A valine on a helix, with a leucine and a lysine close by, lies at the heart of this site on the STAS-like domain-containing protein from Burkholderiaceae. The binder is a nanobody, numbered sequentially rather than by an antibody scheme. Nothing here is measured: all structures and outcomes are computed.

Target sequence: MKRLVFAPEYTDLASRRLAADLRVDVAKALVDGHFVSIDLRRVESVSESYADELFGILAIGLGLEEFVKRVAILHANGHVLRVIAQALKDRLEEGDAVAARSQIQSLVAAKHASNRRLAHC

Starting nanobody: QVQLQESGGGLVQAGGSLRLSCAASGTTSGFTYDGWYRQAPGKQREWVAGILFADVTFYADFVKGRFTISRDNAKNTVFLQMNSLKPEDTAVYYCNRYDLSSDDTNSPWGKGTQVTVSS

Backbone model:
Amino acid sequence: MKRLVFAPEYTDLASRRLAADLRVDVAKALVDGHFVSIDLRRVESVSESYADELFGILAIGLGLEEFVKRVAILHANGHVLRVIAQALKDRLEEGDAVAARSQIQSLVAAKHASNRRLAHC
Amino acid sequence: QVQLQESGGGLVQAGGSLRLSCAASGTTSGFTYDGWYRQAPGKQREWVAGILFADVTFYADFVKGRFTISRDNAKNTVFLQMNSLKPEDTAVYYCNRYDLSSDDTNSPWGKGTQVTVSS
């Protein structure tokens, strides 16, 4: 297992579409058995929708214990951390686990069906 | 750096109660997940309960309705209230913390606190 680092390229993270694109890459790394760090050193602000799309959906889809073990959120400023915390709280309280889990499970199923030789660590 | 110390274990008769404490020292980020785990002799360590920031709680099925996890942020302490204890709850209990703002993925396990439930 390796730890892969993802560092968003914009100082103001507001696009739900870009958040979803990053989430797909992060989810792929997690399916491959890696640990993930999301380095927010360059990030000054994050919208609620971006935080939910990237972090909220990952957390509910993986399950809480797996998320906290395998995903780190590095160098975020206090404001950004509070936005992320609220998105996690809102998503976990809303009970959207089934929808998010199905999305991640579909990625896992597609990966296993197409390529078994990547199952190493 | 954060150090965790478990306490509150002891010997209790079946049906009794104990309250475990997990005291953290050092800097607190407030963006943590804290878990209680237990290990009986000859068995694997298993998850018991967890508490996320904003006091969102989760429990293993085998403790459903009998245990309550809680946190006192002013004291930087996490508690496990254990009621209706059974002999099969006998184990060493450990707490552990994951700081979501850090990539330090290993928090060393402490010595834990022994819980012994006699019939």
């Amino acid at each position: 297992m390796k730890r892969l680092v993802f560092a968003p390229e914009y100082t103001d993270l507001a696009s739900r579409r870009l958040a979803a694109d990053l989430r797909v890459d992060v989810a792929k790394a997690l399916v491959d058995g890696h640990f993930v760090s999301i380095d927010l050193r360059r990030v000054e602000s994050v919208s609620e929708s971006y935080a939910d799309e990237l972090f909220g959906i990952l957390a509910i889809g993986l399950g809480l214990e797996e998320f906290v073990k395998r995903v780190a959120i590095l160098h975020a400023n206090g404001h950004v951390l509070r936005v992320i915390a609220q998105a996690l709280k809102d998503r976990l309280e809303e009970g959207d686990a089934v929808a998010a889990r199905s999305q991640i499970q579909s990625l896992v199923a597609a990966k296993h069906a197409s390529n078994r030789r990547l199952a190493h660590c | 750096q954060v150090q965790l110390q478990e306490s509150g274990g002891g010997l209790v008769q079946a049906g009794g109660s104990l309250r475990l404490s997990c005291a953290a020292s050092g800097t607190t980020s407030g963006f943590t997940y804290d878990g209680w785990y237990r290990q009986a002799p000859g068995k694997q360590r298993e998850w018991v309960a967890g508490i996320l920031f904003a006091d969102v709680t989760f429990y293993a099925d085998f403790v459903k309705g009998r245990f309550t996890i809680s946190r006192d942020n002013a004291k930087n302490t996490v508690f496990l209230q254990m009621n209706s204890l059974k002999p099969e709850d006998t184990a060493v209990y450990y707490c552990n913390r994951y700081d979501l703002s850090s990539d330090d993925t290993n928090s060393p396990w402490g010595k834990g606190t022994q819980v012994t439930v006699s019939s």

Each round mutates the binder and is compared with the parent sequence, the best design up to that point.

Round 1 combines Phe31→Val and Tyr33→Met in CDR1 with Ser101→Met in CDR3. The predicted affinity is severely compromised. In the parent, Phe31 rests on the target's Leu81 and Ala85, and Tyr33 on Leu64 and Val68. Removing both rings may strip that hydrophobic cover, but the variant has no reliable pose, and no single mutation can be blamed.

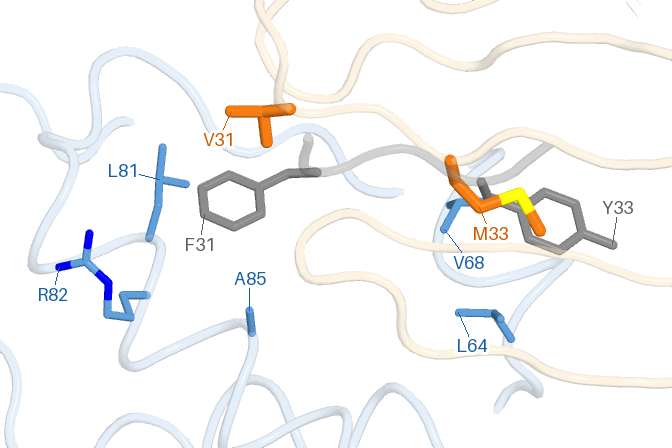
Tyr33→Met and Phe31→Val beside target Leu64, Val68, Leu81 and Ala85, with old side chains gray, new ones orange and target residues blue. Only one of the repeated predictions is pictured each time, with dashes for its possible hydrogen bonds; only those that persist from model to model count as bonds in the text.

Round 2 makes Ser101→Gly. Predicted binding after this mutation is stronger, and the variant becomes the parent sequence. Both residues only graze the target's Ile73 and Leu74, so contacts do not explain the gain. Glycine may let CDR3 bend more comfortably beside the target's strand.

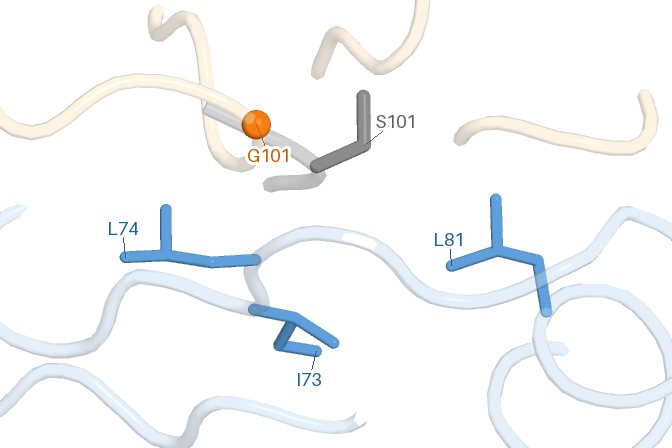
Ser101→Gly near target Ile73, Leu74 and Leu81.

Round 3 brings Phe58→Gln in CDR2 together with Tyr98→Asp and Ser102→Arg in CDR3. Modelled binding to the target drops sharply. Phe58 covers the target's Leu64, Lys89 and Leu92, whereas glutamine keeps only Leu64 in a shifted pose. Asp98 forms a salt bridge with target Lys69, and Arg102 hardly reaches the surface. The new charge pair apparently cannot make up for the lost aromatic packing.

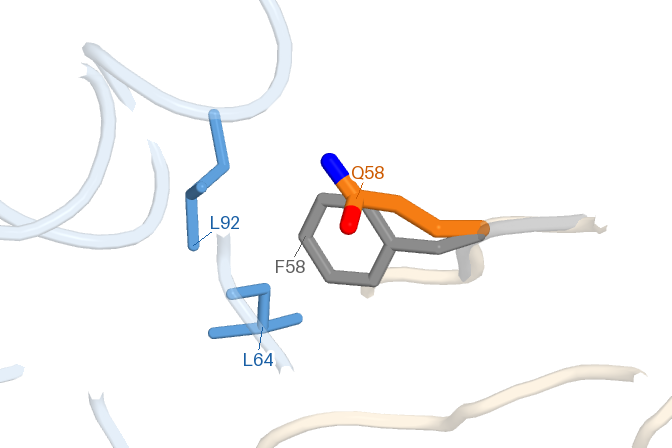
Phe58→Gln by target Leu64 and Leu92, with the old binder superimposed on the new pose.

Round 4 tests Asp103→Ser in CDR3. The variant's predicted engagement with the target likely remains steady, and the parent is kept. Either residue lies against the target's Arg3 and hydrogen-bonds to it through the backbone, which suggests that the negative charge is dispensable.

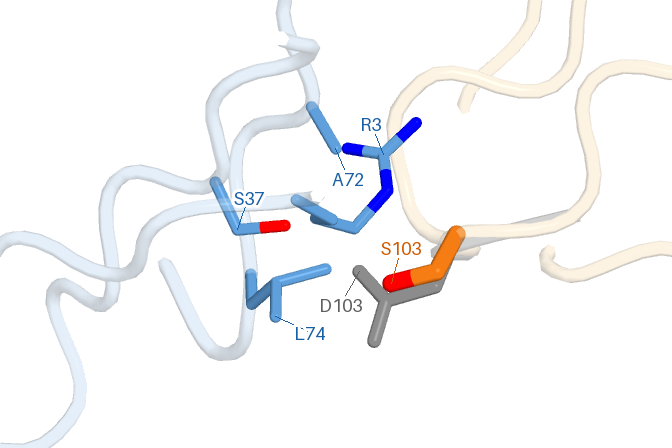
Asp103→Ser near target Arg3, Ser37, Ala72 and Leu74.

In round 5, with Phe58→Tyr, the binder may well bind less avidly, according to the prediction. The ring still meets the target's Leu64 and Leu92, but it leaves Lys89 and the pose moves. An added hydroxyl seems a poor fit among these leucines.

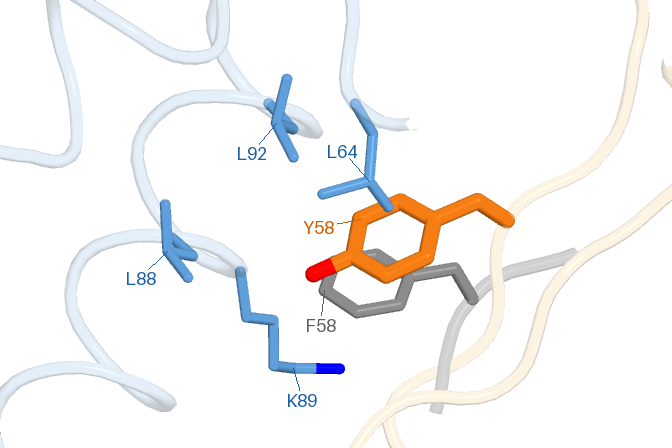
Phe58→Tyr among target Leu64, Leu88, Lys89 and Leu92.

Round 6 introduces Leu52→His in CDR2. The computed affinity is badly compromised. Leucine sits against the target's Ala85 and Leu88, while the histidine variant finds no dependable pose. A flat, polar ring probably suits this greasy stretch of helix less than a branched hydrocarbon does.

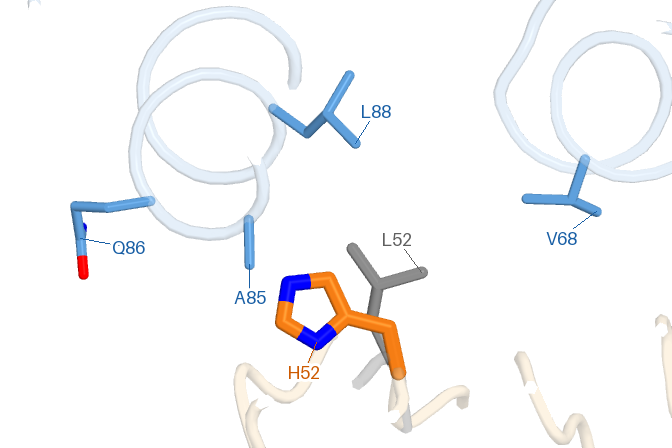
Leu52→His near target Val68, Ala85 and Leu88, with the variant superimposed on the earlier pose.

Round 7 makes Phe53→Lys, also in CDR2. Binding is predicted to be weaker. Phenylalanine presses on the target's Leu81 and Ala85, but lysine merely brushes them, and the binder shifts. Lysine offers less hydrophobic surface, and its charge may be unwelcome near target Arg82.

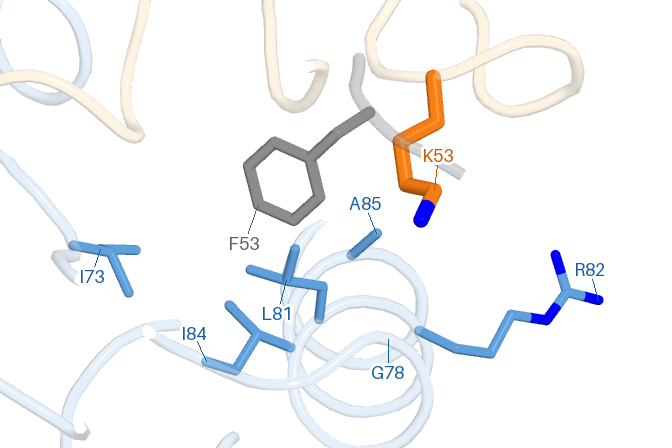
Phe53→Lys beside target Leu81, Arg82 and Ala85.

Round 8 makes Phe53→Leu. Expected binding to the target rises, and this variant becomes the parent sequence. Leucine keeps the contact with target Ala85 and trades Leu81 for Arg82. The binder's Asp55 now forms a salt bridge with that arginine and Phe31 reaches target Ile73, although Leu52 loses Leu88. A smaller hydrophobic side chain plausibly lets the loop settle where the charges can pair.

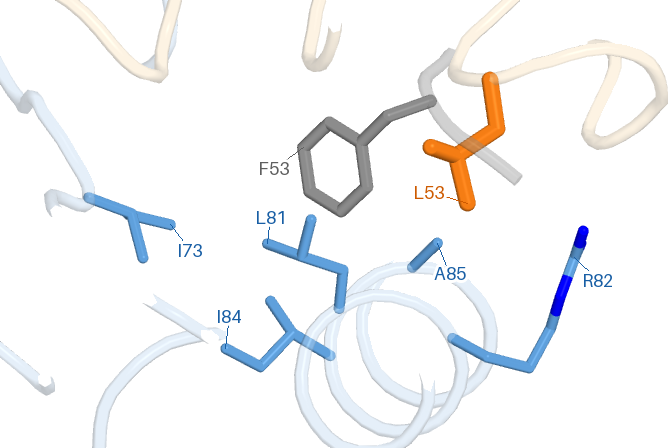
Phe53→Leu beside target Leu81, Arg82 and Ala85.

Round 9 joins Leu53→Pro with Gly101→Ser and Ser107→Gly in CDR3. Predicted engagement likely fades a great deal. Proline gives up target Arg82 and scarcely meets Ala85, and the binder's Asp55 loses its salt bridge. Proline may distort CDR2, but the round also undoes the favorable glycine at 101, so the cause is uncertain. Position 107 has no lasting target contact in either form.

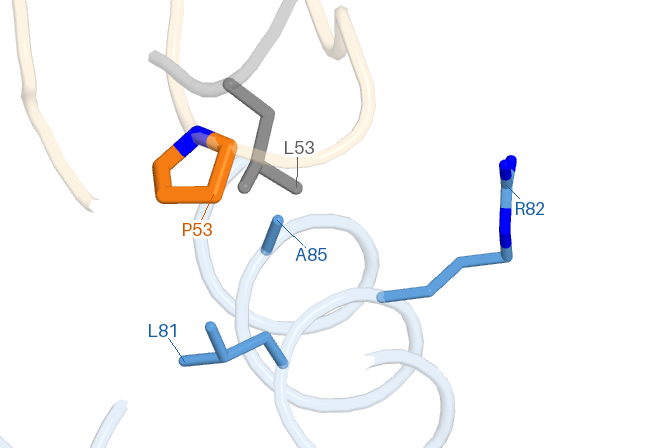
Leu53→Pro near target Leu81, Arg82 and Ala85.

In round 10, with Gly101→Leu, the modelled binder may well bind far less avidly. Leucine reaches the target's Leu81, yet CDR2 loses both the salt bridge from Asp55 to target Arg82 and the backbone hydrogen bond from Thr57 to target Lys89. Bulk here seems to unseat contacts elsewhere.

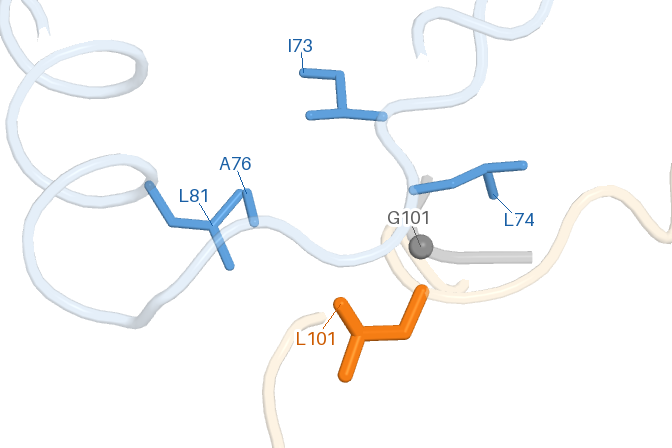
Gly101→Leu near target Ile73, Leu74, Ala76 and Leu81.

Round 11 combines Asp55→Tyr, Tyr98→His and Ser102→Met. The predicted affinity is compromised. Tyr55 only skims the target's Arg82, Ala85 and Gln86, with no salt bridge. His98 retains target Val68 and Lys69, and Met102 stays at the fringe. The missing charge pair is a plausible cause, though the binder's Asp103 also loses its backbone hydrogen bond to target Arg3.

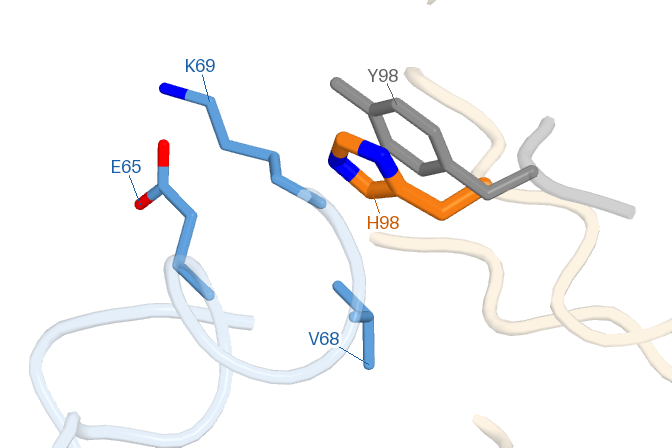
Tyr98→His beside target Glu65, Val68 and Lys69.

Round 12 tests Gly101→Tyr. Computed binding is much weaker. Like leucine, tyrosine gains the target's Leu81 while CDR2 loosens: Leu53 leaves target Arg82, and Val56 leaves Ala85. Since even serine trails glycine, this position probably needs minimal size or backbone freedom.

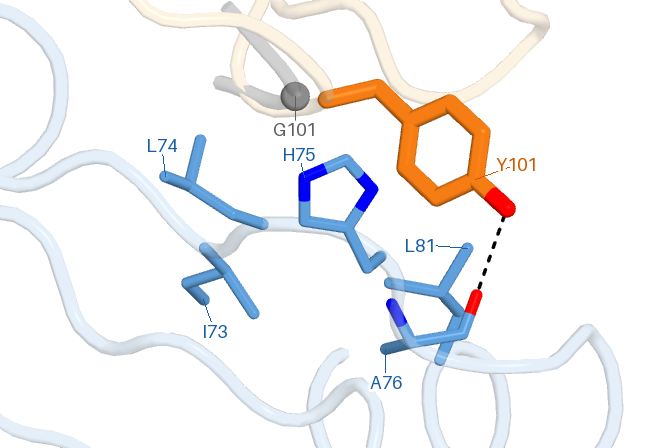
Gly101→Tyr near target Ile73, Leu74, His75 and Leu81.

Round 13 groups Tyr33→Phe, Asp103→Ser and Ser107→Gly. Predicted binding to the target rises, and all three pass into the parent sequence. Phe33 covers the target's Leu64 and Val68 as tyrosine does. Ser103 keeps the backbone hydrogen bond to target Arg3 but gives up the salt bridge to it and the hydrogen bond to Ser37 that Asp103 makes in this round's parent. Gly107 stays off the target.

Elsewhere, the binder's Trp47 gains target Leu64, and Thr105 exchanges its contact with Phe35 for hydrogen bonds to the backbone of Val68 and Lys69. Shedding the hydroxyl at 33 may suit the nonpolar patch, but the credit belongs to the set.

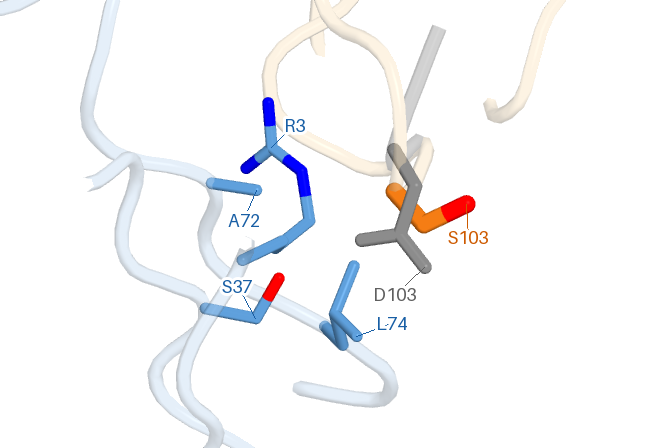
Asp103→Ser near target Arg3, Ser37, Ala72 and Leu74.

Round 14 makes Phe58→Leu, Tyr98→Leu and Ser103→Gly. Modelled engagement likely fades. In an altered pose, Leu58 loses the target's Leu64 and Leu88 while picking up Glu93, Leu98 slides from Lys69 toward Leu64 and Glu65, and Gly103 no longer bonds to Arg3. Staying hydrophobic may not be enough where broad rings hold the binder in register, though these effects cannot be separated.

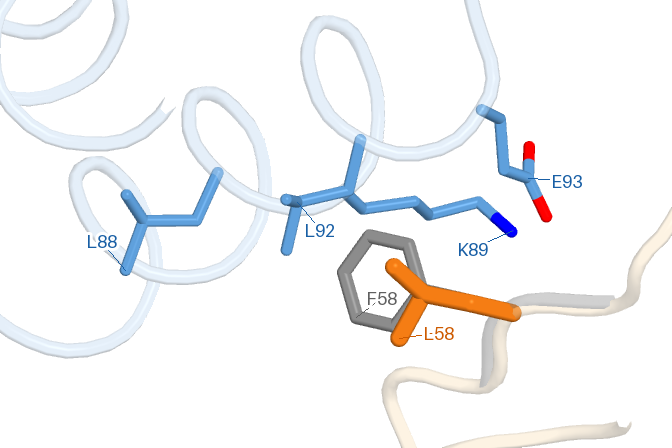
Phe58→Leu by target Leu88, Lys89, Leu92 and Glu93, with the old binder superimposed on the new pose.

In round 15, with Val56→Ser in CDR2, the binder may well bind much less avidly, as modelled. Valine nestles against the target's Ala85 and Lys89, whereas serine makes only a glancing contact with Lys89. The binder's Leu53 and Thr57 lose their hold too, suggesting that valine's methyl groups help seat the whole loop.

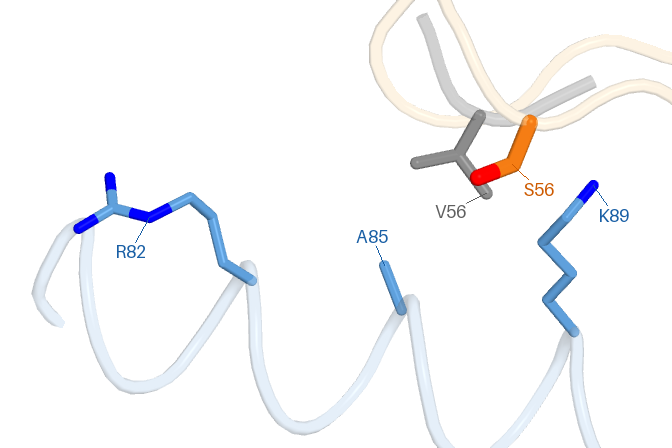
Val56→Ser near target Arg82, Ala85 and Lys89.

Round 16 introduces Asp104→Pro in CDR3. The predicted affinity is essentially unaltered, so the parent stays. Both residues are only in passing contact with the target's Arg3, and the binder's Ser103 still hydrogen-bonds to that arginine, though no longer through the backbone. This edge position appears tolerant.

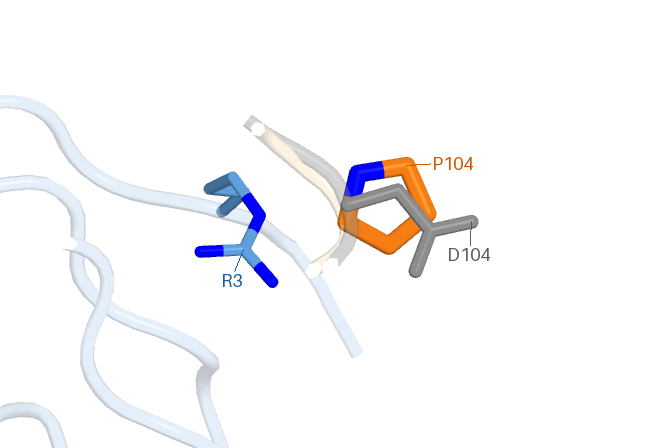
Asp104→Pro near target Arg3.

Round 17 makes Asp55→Asn. Predicted binding is far weaker. Asparagine has nearly the same shape but no charge, and the salt bridge to target Arg82 gives way to no stable contact. The binder's Asp61 is no longer close to the like-charged target Asp96, but any relief is outweighed. Charge seems to be what counts at 55.

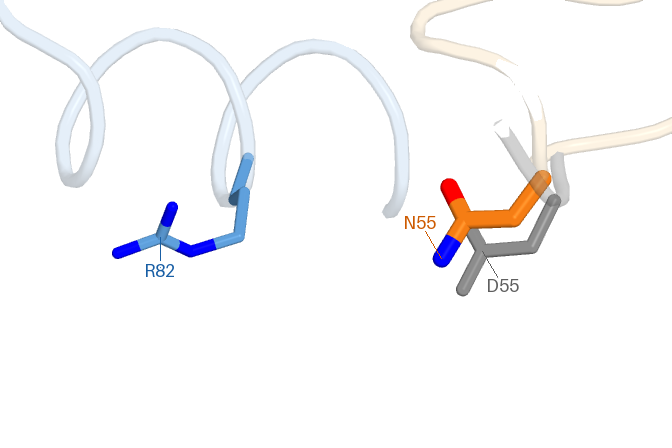
Asp55→Asn near target Arg82.

The best design overall is the one from round 13, carrying Tyr33→Phe, Phe53→Leu, Ser101→Gly, Asp103→Ser and Ser107→Gly. It has a confidently modelled interface and is predicted to bind far better than the starting nanobody.

Final sequence: QVQLQESGGGLVQAGGSLRLSCAASGTTSGFTFDGWYRQAPGKQREWVAGILLADVTFYADFVKGRFTISRDNAKNTVFLQMNSLKPEDTAVYYCNRYDLGSSDTNGPWGKGTQVTVSS

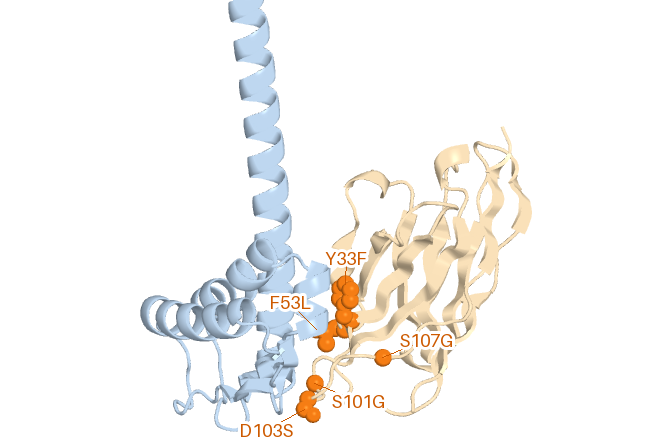
The final complex, with the target pale blue, the binder pale orange and side chains that differ from the start shown as orange spheres.

The predictions favor a binder that covers the target's helices with hydrophobic side chains, with CDR2 the most clearly demanding loop. They favor leucines at binder positions 52 and 53 and valine at 56 around target Ala85, phenylalanine at 58 across Leu64, Leu88, Lys89 and Leu92, and a negative charge at 55 facing Arg82. Aromatic rings at 31, 33 and 98 cover target Leu81, Leu64, Val68 and Lys69, although they are tested only in combinations. In CDR3, glycine is preferred at 101, next to the backbone pairing of Leu100 with target Ile73, while 103 and 104 can each do without an acid.

The things to avoid, by these predictions, are polar replacements at 52, 53, 56 or 58, a neutral residue at 55, and bulk at 101, where a new local contact comes at the cost of CDR2's grip on the helix.